The target is a phasin domain-containing protein from Sphingomonadaceae.

Target sequence: MPANDSSSDSKATVPTSADAGFEQVQQLLDMANRSRQASLNALRTSSARTSKLAVEATTKTIAYSQTAATASAEHLSRLTQIRDFKEAAELQAEFVQSRLSAFRDYLRDLGKTVETTLTDLTSD

Starting nanobody, numbered sequentially along the chain: QVQLVESGGGLVQPGRSLRLSCAASGYSLSDYFMAWYRQAPGKQRELVASIHRGGRTKYADSVKGRFTISRDNGKNTVYLQMNSLKPEDTAVYYCNVVFSGYWGQGTQVTVSS

Computed backbone of the complex, before any changes:
């Protein structure tokens, strides 16, 4: 490569003011590049955590729906085996209360997942 | 999801006693209708005892008077006290949250001379 091309005269053994300015510009570019890389990494981390929240919430919702379906089938099966109205009413009350408790626990678990994710975002 | 862990099973001689425990993490068992089931080899799983949210209990005829179900809400644990054990009580015992589809992995109880 031709030296500066044209500048076969660049055999300076002592840095000049132009050389000091060039180093200063290189330092600024390095700092800007490091800042840009840090920003991109922060965006990647935030996006990954958002995706994790969506996966966790979807998984918990599917599991809850499956338990609700299983519970409903179990309830219907037990009801068809009961001939005493009082016993059937007691079973119905237990089913309703169990499903209300399960829904409450589902919402609580979902809320804790969101809270944990928001805390991580605000800590970064 | 409720995670249930049964413990307290083992091998005992006829006439002896065992106390099974069912502990849960992440959820309060006091809000739920709870039951113990058992399954002997080659037989269908059968209800042994149940306890309603308000503490009302029911028992299978084969264990009535010998077994007692209870709960300790402070420890989030349900117990099955099994007295006067007989060889026919040999089975895997399961803890279950009724109307949830959640079962523990079971604990083996063997009653043999």
């Amino acid at each position: 490569m031709p030296a500066n091309d044209s500048s076969s005269d660049s055999k300076a053994t002592v840095p000049t003011s132009a050389d000091a300015g060039f180093e200063q510009v290189q330092q600024l570019l390095d700092m800007a590049n490091r800042s840009r890389q840090a920003s991109l990494n922060a965006l990647r981390t935030s996006s990954a955590r958002t995706s994790k929240l969506a996966v966790e919430a979807t998984t918990k919702t599917i599991a809850y729906s499956q338990t609700a379906a299983t519970a409903s089938a179990e309830h219907l099966s037990r009801l068809t085996q009961i001939r005493d109205f009082k016993e059937a009413a007691e079973l119905q009350a237990e089913f309703v209360q169990s499903r209300l408790s399960a829904f409450r626990d589902y919402l609580r678990d979902l809320g804790k997942t969101v809270e944990t994710t928001l805390t991580d975002l605000t800590s970064d | 999801q409720v995670q249930l862990v049964e413990s307290g099973g083992g091998l005992v001689q006829p006439g002896r006693s065992l106390r099974l425990s069912c502990a849960a993490s992440g959820y309060s068992l006091s809000d739920y209708f709870m039951a113990w089931y058992r399954q002997a080899p080659g037989k269908q799983r059968e209800l042994v005892a149940s306890i309603h949210r308000g503490g009302r209990t029911k028992y299978a005829d084969s264990v009535k008077g010998r077994f007692t179900i209870s709960r300790d809400n402070g420890k989030n644990t349900v117990y099955l006290q099994m007295n006067s054990l007989k060889p026919e009580d040999t089975a895997v015992y399961y803890c279950n949250v009724v109307f949830s589809g959640y079962w523990g992995q079971g604990t083996q109880v063997t009653v043999s001379s």

Every structure and binding outcome here is a computed prediction, and none comes from a laboratory experiment.

The nanobody's H52, in CDR2, rests against the target's E94. What does the substitution H52->Y do to the complex?

Prediction: It stabilizes the complex, and this mutant becomes the running best. Y52 lies against both E90 and E94 of the target, and the neighboring binder residue R53 gains a backbone hydrogen bond to E94. The larger ring probably covers more of the helix face.

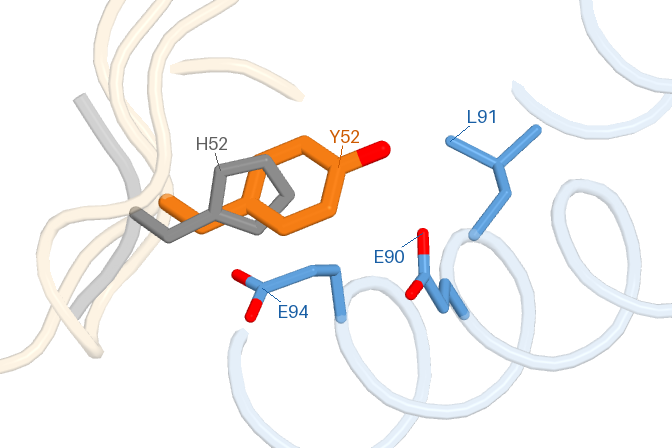
H52->Y beside target E90, L91 and E94, with the old side chain gray, the new one orange and the target's residues blue. Only one of the repeated predictions is pictured each time, with dashes for its possible hydrogen bonds; the text goes by what most predictions agree on, which may be fewer bonds.

In CDR3, V98 only grazes the target's E74, R78 and S98. How does the slightly larger side chain of V98->I fare?

Prediction: The complex is strongly destabilized, so V98 stays. I98 does pack against target R78, and the contacts alone do not explain the loss. There may be little room for extra bulk here.

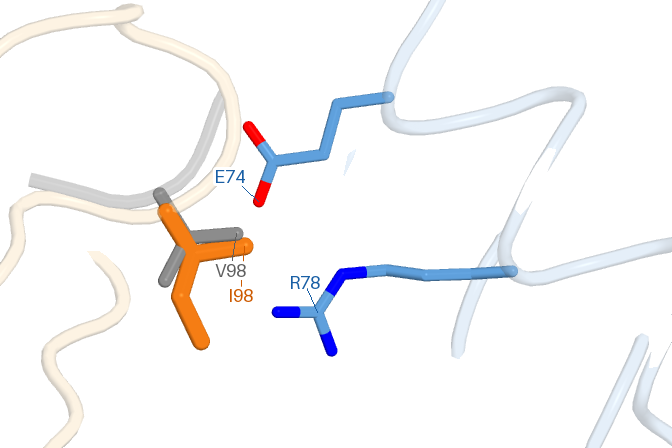
V98->I with target E74 and R78.

R53 in CDR2 lies against target E94 and Q97, hydrogen bonding to E94 through its backbone and also to Q97. What happens with R53->K, which keeps the positive charge?

Prediction: Lysine destabilizes the complex and is not kept. It touches the same target residues but makes neither hydrogen bond. Charge alone seems insufficient, and arginine's reach and broad guanidinium group may matter too.

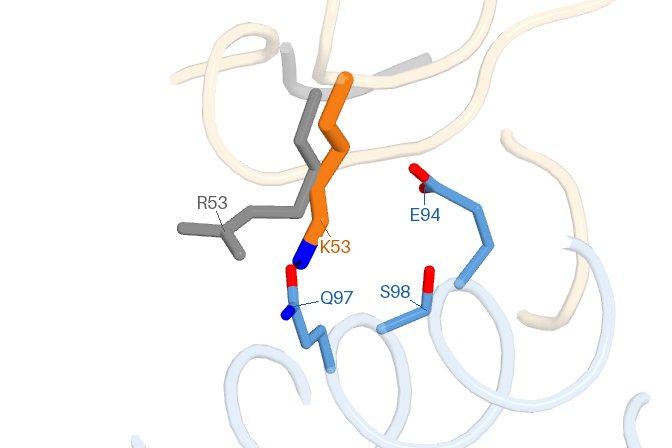
R53->K with target E94, Q97 and S98.

Y32 in CDR1 rests on target S101 and A102, hydrogen bonding to their backbone and to D105. F99 in CDR3 nestles among target E74, H75, R78, L91, E94, F95 and S98, with backbone hydrogen bonds to E74 and R99. What follows from Y32->F/F99->L?

Prediction: The pair greatly destabilizes the complex and is dropped. The mutant cannot be placed reliably on the target, so its contacts are unknown. Losing the extensively packed F99 ring is a plausible cause, but this mutant cannot separate the two substitutions.

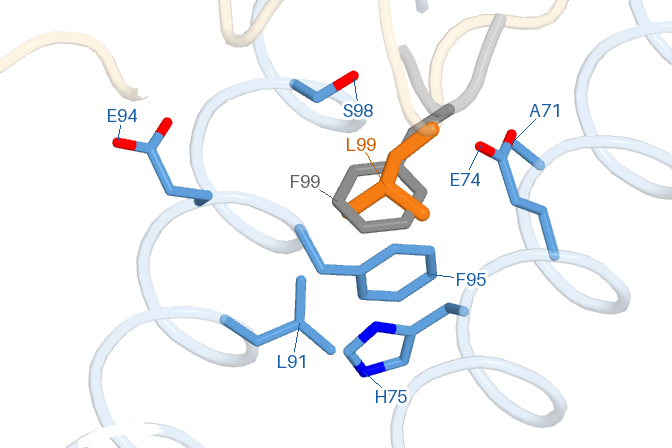
F99->L with target residues including E74, H75, L91 and F95.

F33 in CDR1 brushes target R78, L91, E94 and S98, while Y52 lies against E90 and E94. What is the effect of F33->S/Y52->H, which restores the original histidine?

Prediction: Stability is essentially unchanged, and the running best remains. S33 hydrogen bonds to target E94, while H52 has no lasting contact. The binder's V98 gains a backbone hydrogen bond to target S98, but D31, Y37 and R53 lose hydrogen bonds to the target. Gains and losses may roughly cancel.

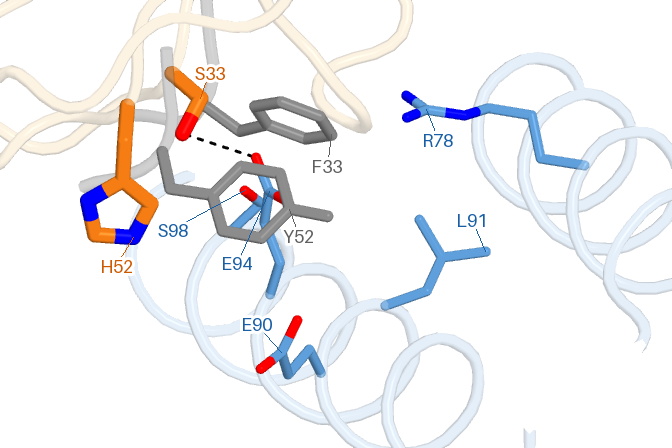
F33->S/Y52->H with target R78, E90, L91, E94 and S98.

R56 in CDR2 touches target E90 and forms a salt bridge with it, and F99 sits between the target's helices near H75 and F95. How does the complex respond to R56->N/F99->I?

Prediction: It is severely destabilized, with no dependable binding pose, and neither substitution is kept. Asparagine cannot form a salt bridge, and branched isoleucine is a poor copy of a flat ring. Either could be responsible, though both mutants lacking F99 have now lost their pose.

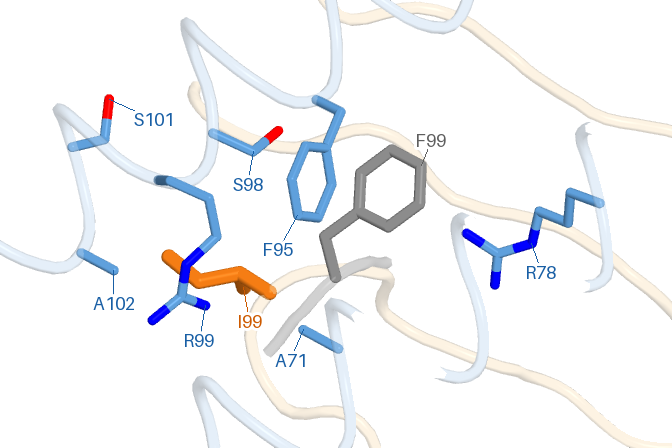
F99->I with target residues including A71, R78, F95 and S98.

The binder's F33 makes only glancing contact with target R78, L91, E94 and S98. What does F33->V do on its own?

Prediction: Valine destabilizes the complex, so F33 is retained. V33 packs against target E94 and the binder's Y32 gains contact with S98, but R53 loses its backbone hydrogen bond to E94. Since the smaller serine was tolerated alongside H52, valine's branching near the backbone may matter more than its size.

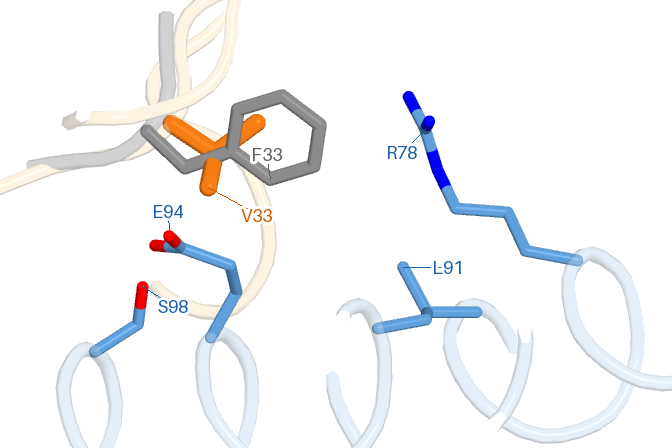
F33->V with target R78, L91, E94 and S98.

K58 in CDR2 lies against target E87 and forms a salt bridge with it. What comes of exchanging one positive side chain for another in K58->R?

Prediction: This substitution stabilizes the complex and joins Y52 in the running best. R58 keeps the salt bridge and also reaches target Q81, touching it and hydrogen bonding to its backbone. The pose shifts: the binder's F33 packs against L91, L47 packs against R78, and Y37 hydrogen bonds to E74. Meanwhile, binder Y27 loses contact with D105, and D31 lets go of S101 and R104. Arginine's additional hydrogen-bond donors probably help anchor this new position.

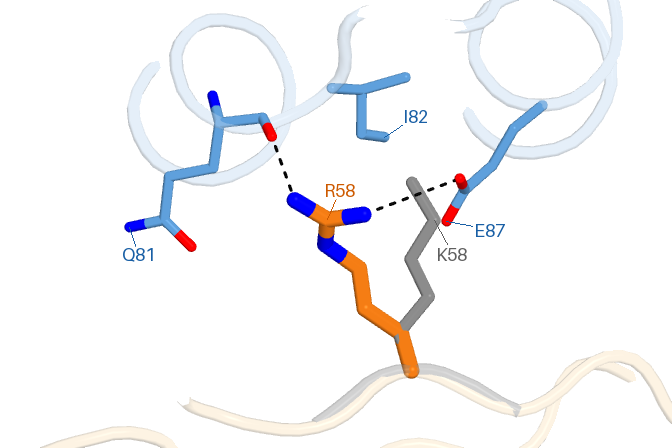
K58->R with target Q81, I82 and E87, the old binder laid onto the new pose.

In the shifted pose, Y52 hydrogen bonds to target E87 and lies across E87, E90, L91 and E94. How does a small polar residue, Y52->N, compare?

Prediction: A large destabilization results, and Y52 stays. N52 reaches only E94. The binder's F33 comes away from R78 and L91, and Y37 loses its bond to E74, although D31 and Y32 regain contacts with R104 and S101, respectively. Asparagine appears too short to span the patch that tyrosine covers.

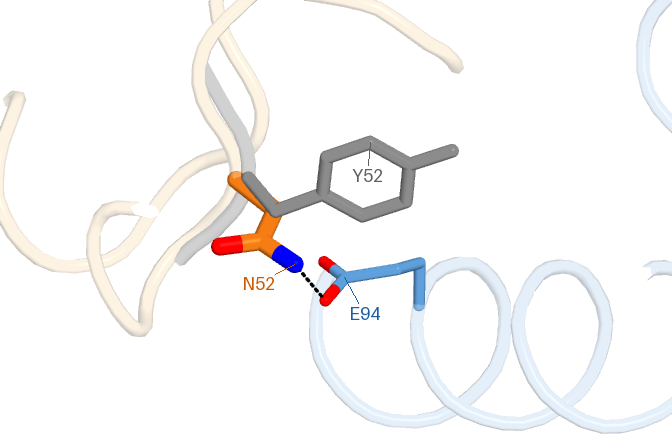
Y52->N with target E94, the old binder laid onto the new pose.

R56 now forms salt bridges with target D84 and E90 and rests against E87 and E90. What happens when R56->G removes its side chain?

Prediction: The complex loses a great deal of stability, and the mutant is set aside. G56 makes no persistent contact. The binder's L47 and S50 lose hold of target R78, and F33 leaves E94, while D31 and Y32 pick up contacts around S101 and R104. This acidic patch likely needs a positive partner, though glycine may also loosen the loop.

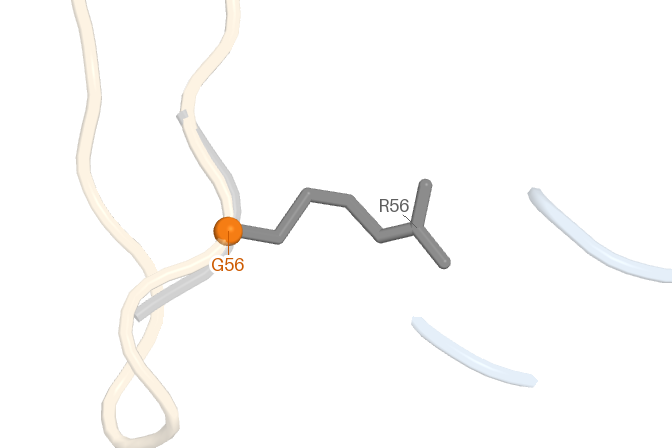
R56->G, the old binder laid onto the new pose, with no target residue close enough to be drawn.

F33 packs against target R78, L91 and E94 in the running best. What does F33->L change?

Prediction: Stability stays about level, and F33 remains in the running best. L33 touches E94 and hydrogen bonds to it through the backbone, and binder D31 gains a backbone hydrogen bond to Q97. In exchange, binder R58 no longer packs against Q81, and F99 loses contacts with R78 and S98. A ring thus seems optional at position 33, and leucine, like serine, lacks valine's branch near the backbone.

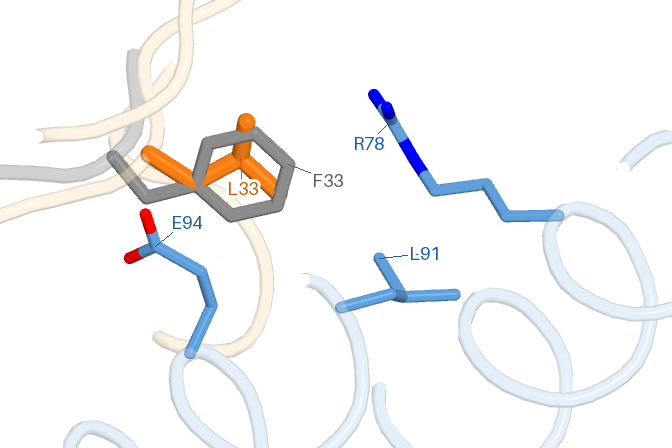
F33->L with target R78, L91 and E94.

The ring of the binder's Y52 spans target E87, E90, L91 and E94. How does the complex take Y52->E?

Prediction: Glutamate sharply destabilizes it and is not adopted. E52 touches target E94, bringing two negative charges close together. The pose shifts, with binder F33 leaving R78 and L91 and Y37 losing its bond to E74. Repulsion probably contributes, but neutral asparagine also fared badly, so the missing tyrosine may account for much of the loss.

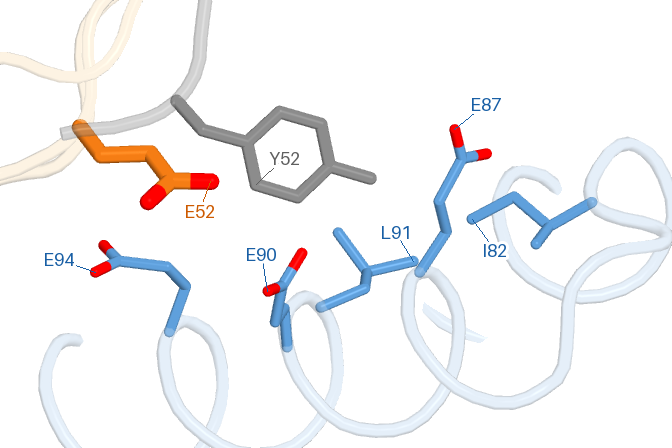
Y52->E with target I82, E87, E90, L91 and E94.

S50 in CDR2 hydrogen bonds to target R78. What is the result of a longer polar side chain, S50->Q?

Prediction: The mutant is less stable in complex, so S50 stays. Q50 still hydrogen bonds to R78, but the binder loses the packing of L47 on R78, the bond from Y52 to E87 and the salt bridge from R53 to E94. New contacts from binder D31 and Y32 apparently do not compensate. Glutamine may hold this part of the nanobody too far from the target.

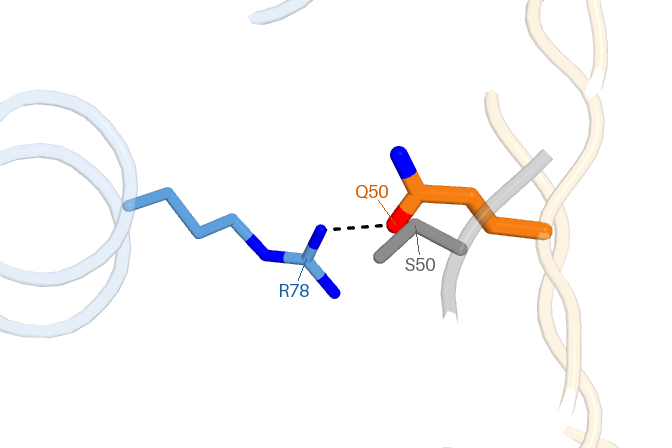
S50->Q with target R78.

R53 lies against target E94 and Q97, holding E94 with both a salt bridge and a backbone hydrogen bond. What does reversing its charge with R53->E do?

Prediction: The reversal heavily destabilizes the complex, and R53 is kept. No trustworthy pose emerges, so new contacts cannot be described. Replacing attraction to E94 with repulsion is the likely cause, consistent with lysine being the milder loss here.

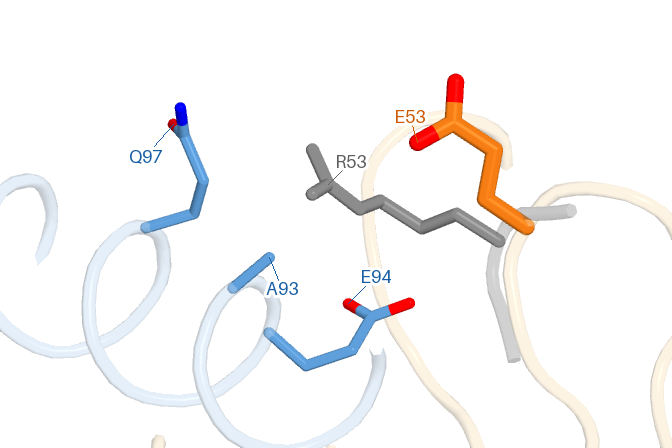
R53->E with target A93, E94 and Q97, the mutant laid onto the earlier design's pose.

Y52 hydrogen bonds to target E87 and also covers E90, L91 and E94. With R58 present and F33 intact, how does Y52->H fare?

Prediction: It destabilizes the complex by a wide margin, leaving the running best as it is. H52 touches only E94, binder F33 comes away from R78 and L91, and S50 loses its bond to R78. The same reversion was tolerated alongside S33 before the pose shifted. Tyrosine's value therefore seems to depend on its surroundings, which now include a hydrogen bond to E87.

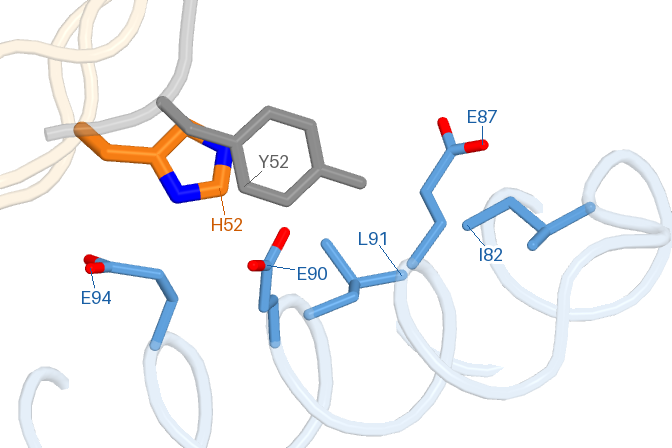
Y52->H with target I82, E87, E90, L91 and E94.

Y32 in CDR1 has no stable target contact in the running best, and S100 in CDR3 only skims target T67, S98 and R99. What does Y32->F/S100->T do?

Prediction: Together they stabilize the complex, and both enter the running best. F32 packs against target S101 and T100 against S98. The binder's Y27 regains contact with D105 and hydrogen bonds to it, while R58 loses its packing on Q81 and F99 its backbone bond to S98. Dropping an unused hydroxyl and adding a methyl group may both improve the fit, but neither can be credited alone. The result also points to F99->L as the likelier problem in the earlier pairing with Y32->F, although the pose differed then.

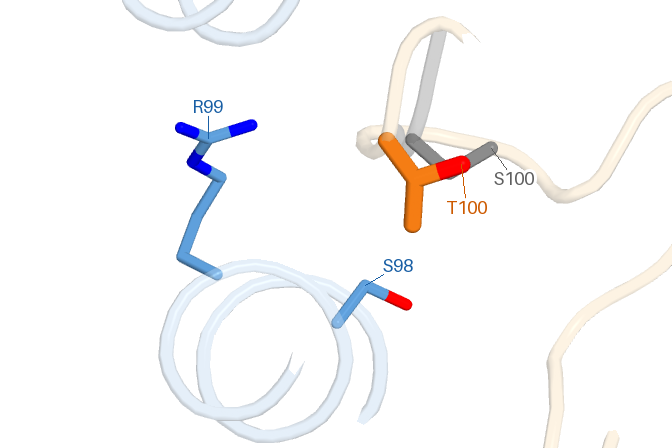
S100->T with target S98 and R99.

The best design overall carries Y32->F/H52->Y/K58->R/S100->T. It is predicted to form a far more stable complex than the starting nanobody, and its interface is modelled with confidence.

Final sequence: QVQLVESGGGLVQPGRSLRLSCAASGYSLSDFFMAWYRQAPGKQRELVASIYRGGRTRYADSVKGRFTISRDNGKNTVYLQMNSLKPEDTAVYYCNVVFTGYWGQGTQVTVSS

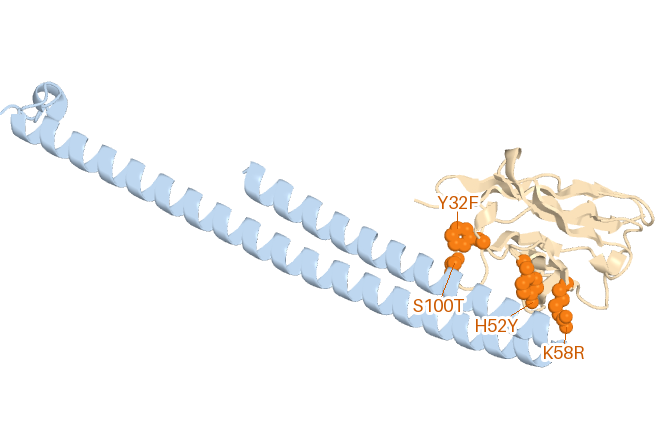
The whole final complex, with the target pale blue, the binder pale orange and the side chains that differ from the start as orange spheres.

For this target, the predictions favor a positively charged CDR2 facing the acidic residues D84, E87, E90 and E94. Arginine is preferred at binder position 53 for E94, at 56 for D84 and E90, and at 58 for E87 and the backbone of Q81. Among these arginines, tyrosine at 52 covers L91 and the neighboring glutamates while hydrogen bonding to E87.

They also favor keeping phenylalanine at binder position 99, set among target A71, H75, L91 and F95, although it was only replaced in paired substitutions. Target R78 is met by binder F33, Y37, L47, S50 and V98, with the smaller residue preferred at 50 and 98. Position 33 accepts phenylalanine or leucine, and F32 with T100 suits the stretch around target S98 and S101.

The changes to avoid, by these predictions, are negative charge at binder positions 52 or 53, lysine at 53, shorter side chains at 52 or 56, valine at 33, and added bulk at 50 or 98.